# Substitutions in a minibinder against a Dyadobacter phosphohistidine phosphatase

The starting design was a helical minibinder of 76 residues with no well-defined placement on its target, a phosphohistidine phosphatase from Dyadobacter. All structures were predicted and all binding outcomes inferred from them; nothing was measured.

Target sequence: MKKTLILVRHATAEDQTFRTRDFDRNLNNKGLAEAELMGKWLADSNVRPDIFISSPASRAFKTAEIFAKQLGVNVASINSRADIYDGGPRAYLTSVNAVSEDFSTLILFGHNPDITYFAEYLSGSNIGSMKKSGIAFIEFKEQKWEEISAKTGDLILYKTPKQVGGIE

Starting binder sequence: GKELIKELKKELEELINEIEEIKKQPKSPEGEELIALNKYGAKEKQDVLEDLAQDPDLKPEADEVEDEADEKLKKL

In silico complex, binder last:
């Protein structure tokens, strides 16, 4: 059975200040527009994620919430995984490997540089650097989630806010 | 601001040059790991450039440096 992994880098956040922890930085107005644009674009597609995983950092989780609303998915169903915030690329692989075989399409919201590294690790394709609110689609043929590893997937699409609606 | 952009440009050029040099050698697992580490470091610098580009005064320079590096990295 084909598996689809959708990787989303969180949208643009406010700069960190000494009064705000990095974990708590919120999306700025540009980031809200980016997430709304890209979430709507995804909702207009034929791909429907059936499991959501997100870093708990405010900027990533808010991006996930905006996507979920556009897709008609209950925000309470988003799985928050702390190690996506600070566990490096291995945490992404661990999260993917733990997905139940009942699901076929995972969307995962995370952070650069780890999320780009992970996309390139899985696909063997070069992306450069994923843009904020950028979306990478990776397909895995006849593999269980637990078997997903280096170069087992195909990068079939990468989209950015600039490509979809001109947001720089 | 602008001085940081110049520093990031130099660092990106160094990382890209290192990848290019490794690719001149026969393909090996050790070489591929070093390439991945340099690409990871380059993506960290590109992330900083993206944050700097939120400032309108810095955006043209930050975007130029990031775009140039991205074009090279896509080929590597």
């Amino acid at each position: 059975m084909k598996k689809t992994l959708i990787l989303v880098r969180h949208a643009t956040a406010e700069d960190q200040t000494f009064r705000t922890r990095d974990f708590d930085r919120n999306l700025n107005n540009k980031g809200l527009a980016e997430a709304e644009l890209m979430g709507k674009w995804l909702a207009d597609s034929n791909v429907r994620p059936d499991i959501f995983i997100s870093s708990p950092a405010s900027r990533a989780f808010k991006t996930a919430e905006i996507f979920a609303k556009q897709l008609g998915v209950n925000v309470a169903s988003i799985n928050s995984r702390a190690d996506i915030y600070d566990g490096g690329p291995r945490a992404y692989l661990t999260s993917v490997n733990a997905v139940s075989e009942d699901f076929s399409t995972l969307i995962l919201f995370g952070h650069n540089p780890d999320i780009t590294y992970f996309a390139e690790y899985l696909s063997g394709s070069n992306i450069g650097s994923m843009k904020k609110s950028g979306i990478a689609f990776i397909e895995f043929k006849e593999q269980k989630w637990e078997e997903i590893s280096a170069k087992t997937g195909d990068l079939i699409l990468y989209k950015t806010p600039k490509q979809v609606g001109g947001i720089e | 601001g602008k001085e940081l952009i110049k520093e990031l440009k130099k660092e990106l050029e160094e990382l890209i040059n290192e990848i290019e040099e490794i690719k001149k050698q026969p393909k090996s697992p050790e070489g591929e790991e070093l390439i991945a580490l340099n690409k990871y470091g380059a993506k960290e610098k590109q992330d900083v450039l993206e944050d700097l580009a939120q400032d309108p005064d810095l955006k043209p320079e930050a975007d130029e440096v990031e775009d140039e590096a991205d074009e090279k990295l896509k080929k590597l």

Each design was made from the best one so far, the incumbent, and compared with it. Substitutions always refer to the binder.

## Glu50Gln, Glu66Arg and Leu76Glu

These substitutions neutralized an acid in helix 2, reversed a charge in helix 3 and made the terminal residue acidic. None of the old residues had assignable contacts. The predicted effect on affinity was detrimental. The binder's placement stayed uncertain, so contacts could not explain the loss.

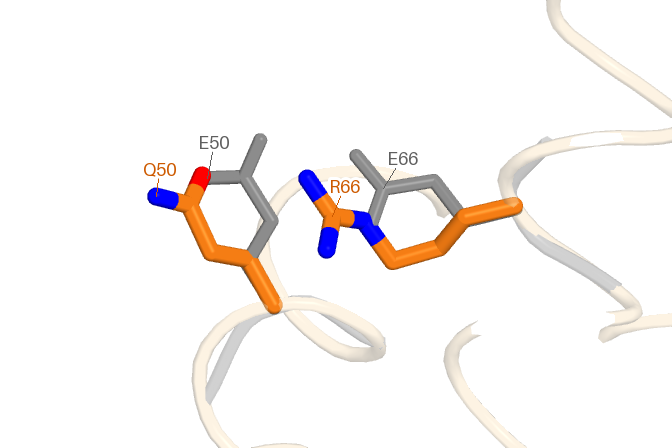
Glu50Gln and Glu66Arg, with the old binder laid onto the new pose, old side chains gray and new ones orange; target residues, blue in close-ups, are too distant to appear. Here and below, any dashes link polar atoms that lie close in one sampled model; the text goes by what most predictions agree on, which may be fewer bonds.

## Leu37Met

Leu37 in helix 2, with no known partner, became the more flexible methionine. Judged against the incumbent, this conferred no change in predicted binding. Met37 made no consistent contact with the target and was not kept.

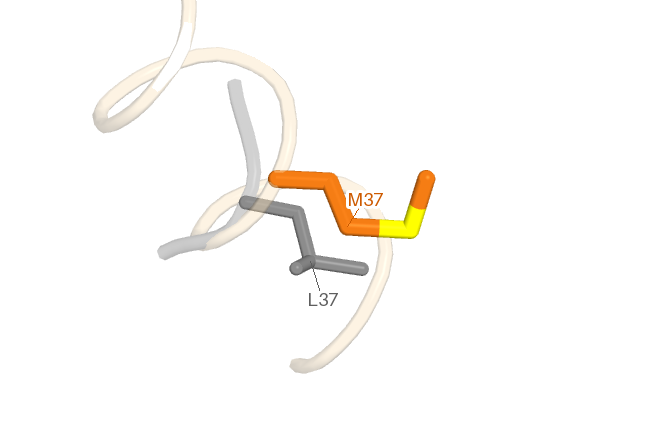
Leu37Met, with no target residue near enough to draw.

## Gly41Gln

This substitution added a polar side chain at Gly41 in helix 2, which had no defined contacts. The variant was predicted to perform on par with the incumbent. Gln41 found no lasting partner on the target, and glycine stayed.

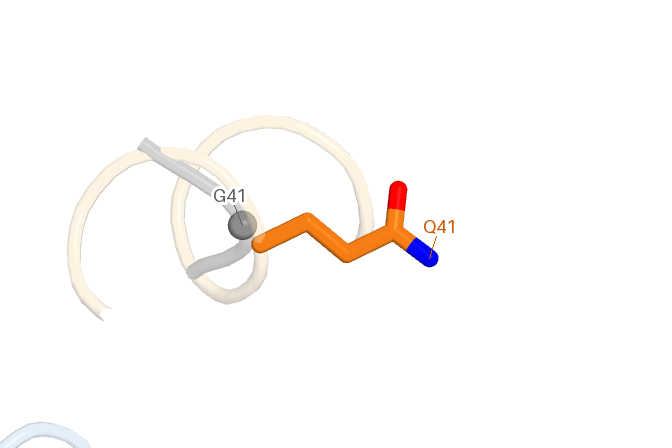
Gly41Gln, with no target residue in drawing range.

## Lys59Met

Lys59, a loop residue without an established partner, became an uncharged methionine. Checked in silico, this looked like a downgrade. No reliable binding arrangement emerged to suggest why.

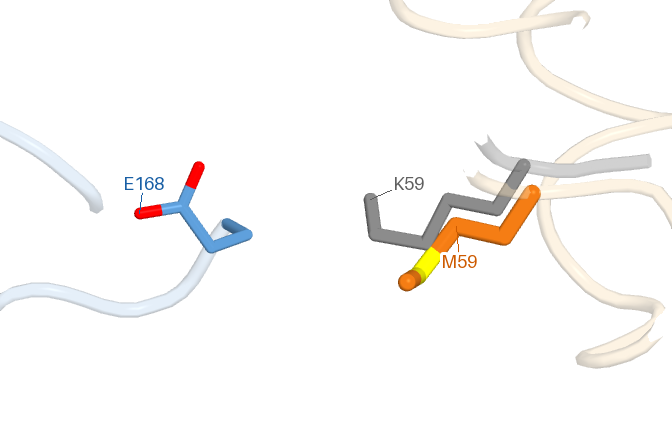
Lys59Met, shown with target Glu168.

## Ala36Leu

Ala36 in helix 2, whose contacts were undefined, became a bulkier leucine. There was reason to expect weaker binding. The binder again failed to settle on a site, leaving the cause unclear.

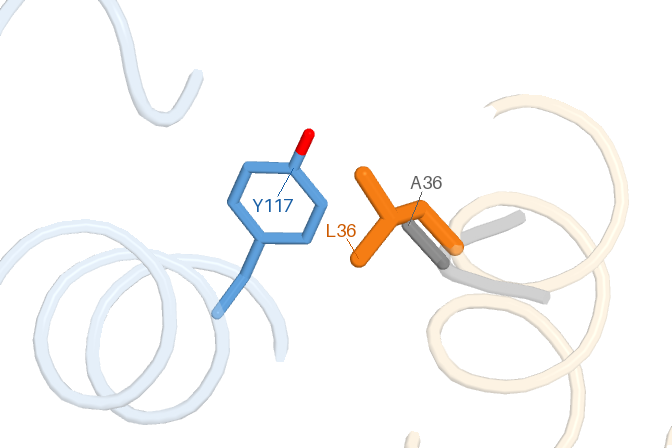
Ala36Leu, shown with target Tyr117.

## Lys39Ala, Tyr40Phe and Lys59Ile

This design removed a charge and a hydroxyl from helix 2 and made loop position 59 hydrophobic, all at residues without known partners. In the prediction, the binder appeared to bind less tightly. Its position remained unresolved and no single substitution could be blamed. The starting design was still the incumbent.

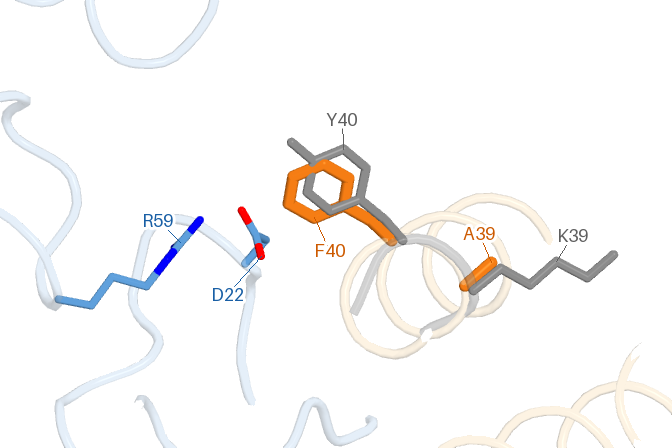
Tyr40Phe and Lys39Ala, with the old binder laid onto the new pose and target Asp22 and Arg59 drawn.

## Pro29Ala, Lys43Val and Lys45His

A proline and two lysines in helix 2, none with defined contacts, were replaced together. The predicted effect on affinity was strongly beneficial, and this design became the incumbent.

The binder now had a definite placement, with Val43 against target Asn112, Pro113, Thr116 and Ser129. Neither Ala29 nor His45 touched the target consistently. A compact nonpolar side chain plausibly suited that patch better than a long charged one. However, the other substitutions might have helped by shaping the helix, and none was tested alone.

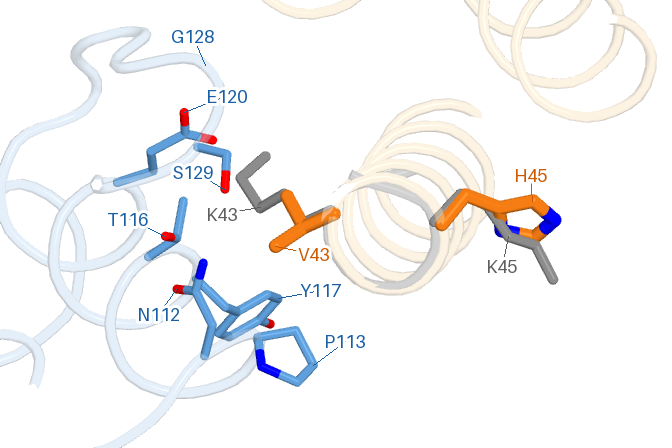
Lys43Val and Lys45His, with target residues including Asn112, Pro113, Thr116 and Ser129.

## Glu50Met

Glu50 in helix 2, which formed a salt bridge with target Arg9, became methionine. Judged against the incumbent, this conferred greatly diminished predicted binding. Met50 lay against target Lys131 instead. Nonpolar contact was probably a poor exchange for charge pairing on this basic part of the target.

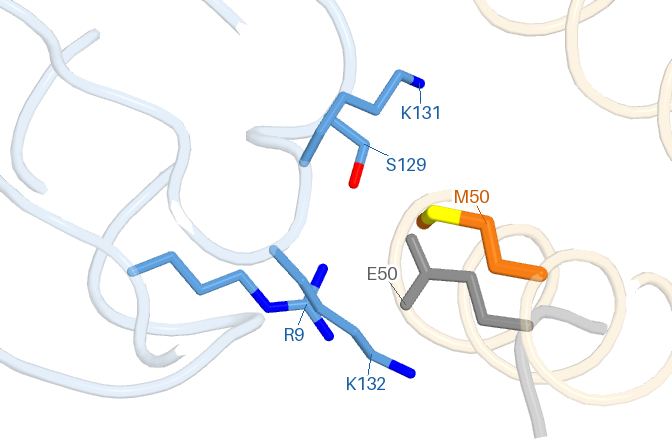
Glu50Met, with target Arg9, Ser129, Lys131 and Lys132.

## Lys39Arg

Arginine replaced Lys39 in helix 2, which had a salt bridge to target Glu120 and a hydrogen bond to target Asn126. The variant was predicted to perform better than the incumbent and was carried forward. Arg39 kept the salt bridge and rested against Asn126. Its broad, flat guanidinium group may have combined charge pairing and packing better than lysine's amine.

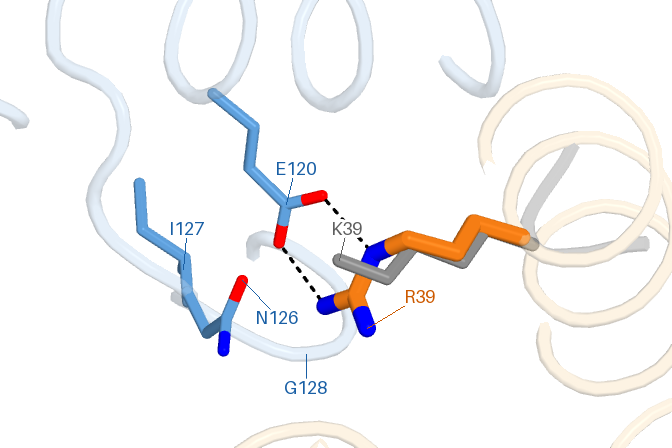
Lys39Arg, with target Glu120, Asn126, Ile127 and Gly128.

## Glu66Asp

Glu66 in helix 3, paired with target Lys131, was shortened to aspartate. In silico, this looked like a wash. Asp66 preserved the salt bridge, suggesting that either acid could reach the lysine. Glutamate was retained.

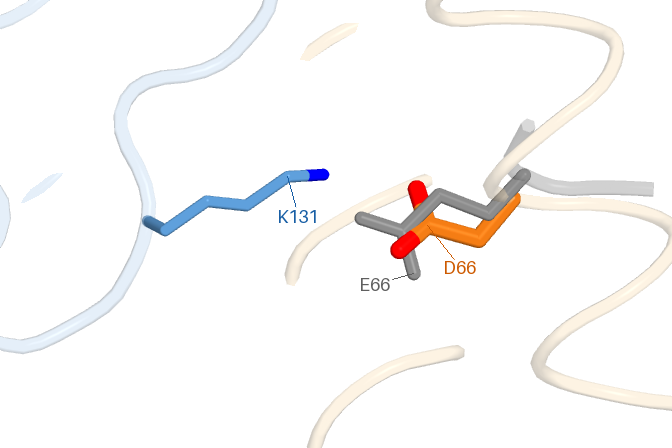
Glu66Asp, with target Lys131.

## Glu44Ala

Glu44 in helix 2, which leaned on target Pro113, was trimmed to alanine. Binding was expected to be neither stronger nor weaker, and the substitution was not kept. Ala44 still touched Pro113, so that contact apparently needed no carboxylate. Binder Asp47 lost its hydrogen bond to target Asn112 without an evident net cost.

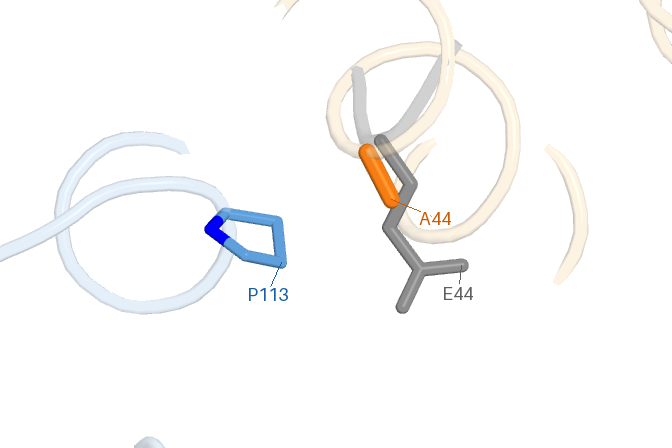
Glu44Ala, with target Pro113.

## Gln46Asp, Glu50Phe and Asp70His

Before these substitutions, Gln46 and Glu50 in helix 2 had met target Ser129 and Arg9, respectively. Asp70 in helix 3 had hydrogen-bonded to the Ser129 backbone and paired with target Lys131. With all three replaced, the modelled binder appeared to bind far less tightly.

Asp46 took over the Arg9 salt bridge, Phe50 touched target Thr12, and His70 lay against target Gly128, keeping the backbone bond but losing Lys131. Binder Asp47 left target Asn112 for Lys132, and binder Asp51 came close to the like-charged target Asp15. Disrupted charge pairing was a likely cause, though the blame could not be divided among the substitutions.

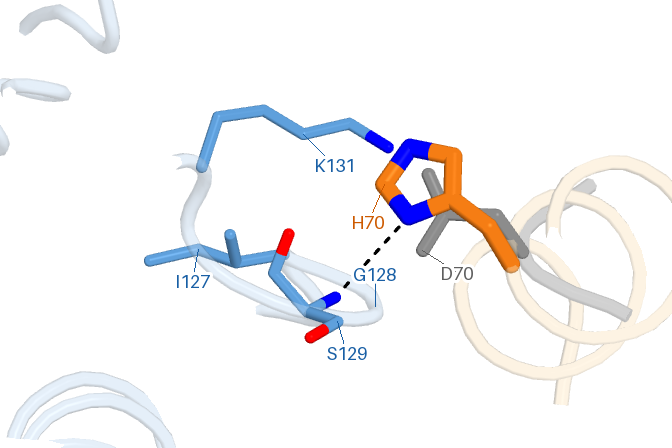
Asp70His, with target Ile127, Gly128, Ser129 and Lys131.

## Arg39Lys, Asp70Leu and Lys74Ser

This design restored lysine where Arg39 had met target Glu120 and Asn126. In helix 3, it replaced Asp70, partner of target Ser129 and Lys131, and Lys74, which lay against target Ile127. The predicted effect on affinity was detrimental.

Lys39 resumed its earlier contacts. Leu70 touched target Gly128 and Ser129 without the acid's polar bonds, and Ser74 only grazed Asn126 and Ile127. Undoing Lys39Arg probably contributed, while the separate effects of the helix 3 substitutions remained unknown.

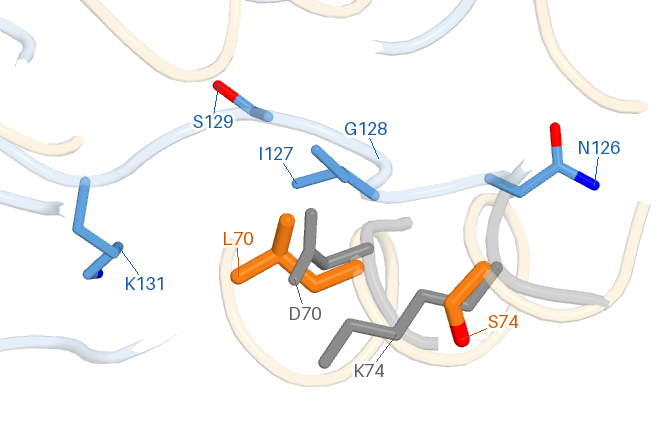
Asp70Leu and Lys74Ser, with target Asn126, Ile127, Gly128, Ser129 and Lys131.

## Arg39Thr

Arg39, the helix 2 partner of target Glu120 and Asn126, became a short, neutral threonine. Compared with the incumbent, this conferred sharply diminished predicted binding. Thr39 scarcely reached Glu120, and the salt bridge was gone. Together with the lysine results, this suggested that the position needed length and positive charge.

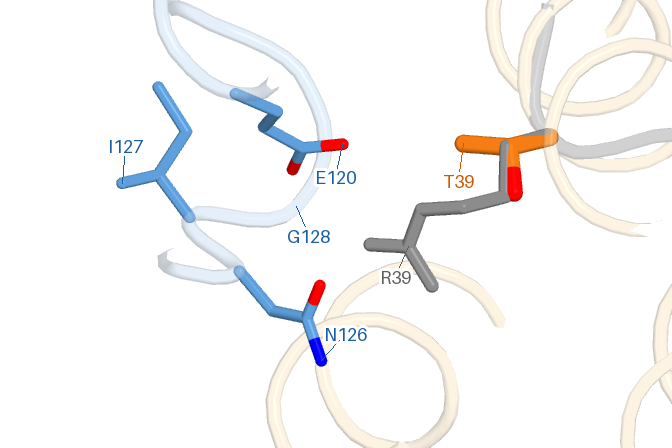
Arg39Thr, with target Glu120, Asn126, Ile127 and Gly128.

## Ala36Trp

Ala36 in helix 2, which just brushed target Tyr117, became tryptophan. The variant was predicted to perform worse than the incumbent. Trp36 pressed against target Tyr117, Glu120 and Tyr121, while binder Arg39 lost its packing with target Asn126. The added contacts did not explain the decline. Crowding was one possibility, consistent with the earlier loss on introducing leucine, although that design had no reliable placement.

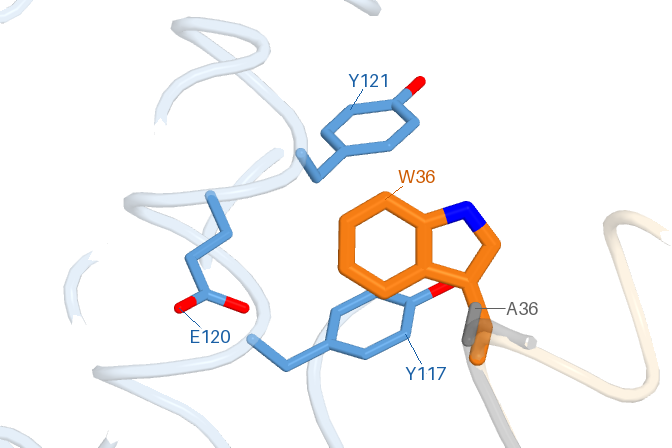
Ala36Trp, with target Tyr117, Glu120 and Tyr121.

## Gln46Met

Gln46 in helix 2, resting against target Ser129, became methionine, which is similar in length but nonpolar. There was reason to expect stronger binding, and the design became the incumbent. Met46 kept the Ser129 contact, binder Leu73 gained one with target Gly128, and binder Arg39 no longer lay against target Asn126. Methionine may have been easier to bury than an amide that made no hydrogen bond to the target.

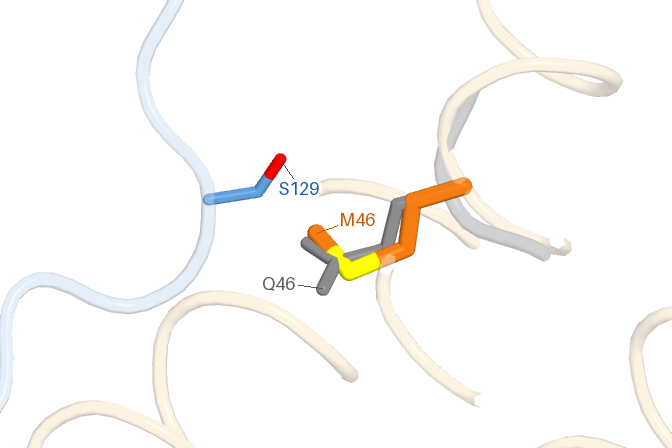
Gln46Met, with target Ser129.

## The resulting design

The best design overall carried Pro29Ala, Lys39Arg, Lys43Val, Lys45His and Gln46Met. It was predicted to bind far better than the start, through a confidently modelled interface on helices 2 and 3.

Final binder sequence: GKELIKELKKELEELINEIEEIKKQPKSAEGEELIALNRYGAVEHMDVLEDLAQDPDLKPEADEVEDEADEKLKKL

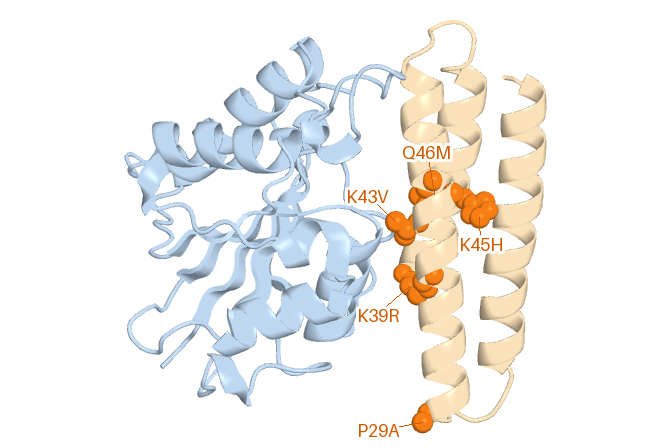
The whole final complex, with the target pale blue, the binder pale orange and side chains that differ from the start as orange spheres.

## What the predictions favored

The predictions favored a nonpolar center on helix 2, with Val43 on the patch around target Pro113 and Met46 against target Ser129. Alongside, the aromatic Tyr40 covered target Pro89, Pro113 and Tyr117 and hydrogen-bonded to target Asp114, though it was never varied alone.

Around that center, they favored complementary charges. The clearest cases were a long basic residue at binder position 39, preferably arginine, for target Glu120, and an acid at position 50 for target Arg9. Either acid served at position 66 opposite target Lys131. Binder Asp47, Asp51 and Asp70 paired with target Arg9, Lys132 and Lys131, respectively, while binder Gln54 hydrogen-bonded to target Asp15 and Asn28. Binder Leu73 and Lys74 lined the target loop at Gly128 and Ile127. None of these last six positions was tested individually.

Position 44 tolerated alanine. The predictions argued against bulk at position 36, a short neutral residue at 39, and trading the interface's salt bridges for hydrophobic contact.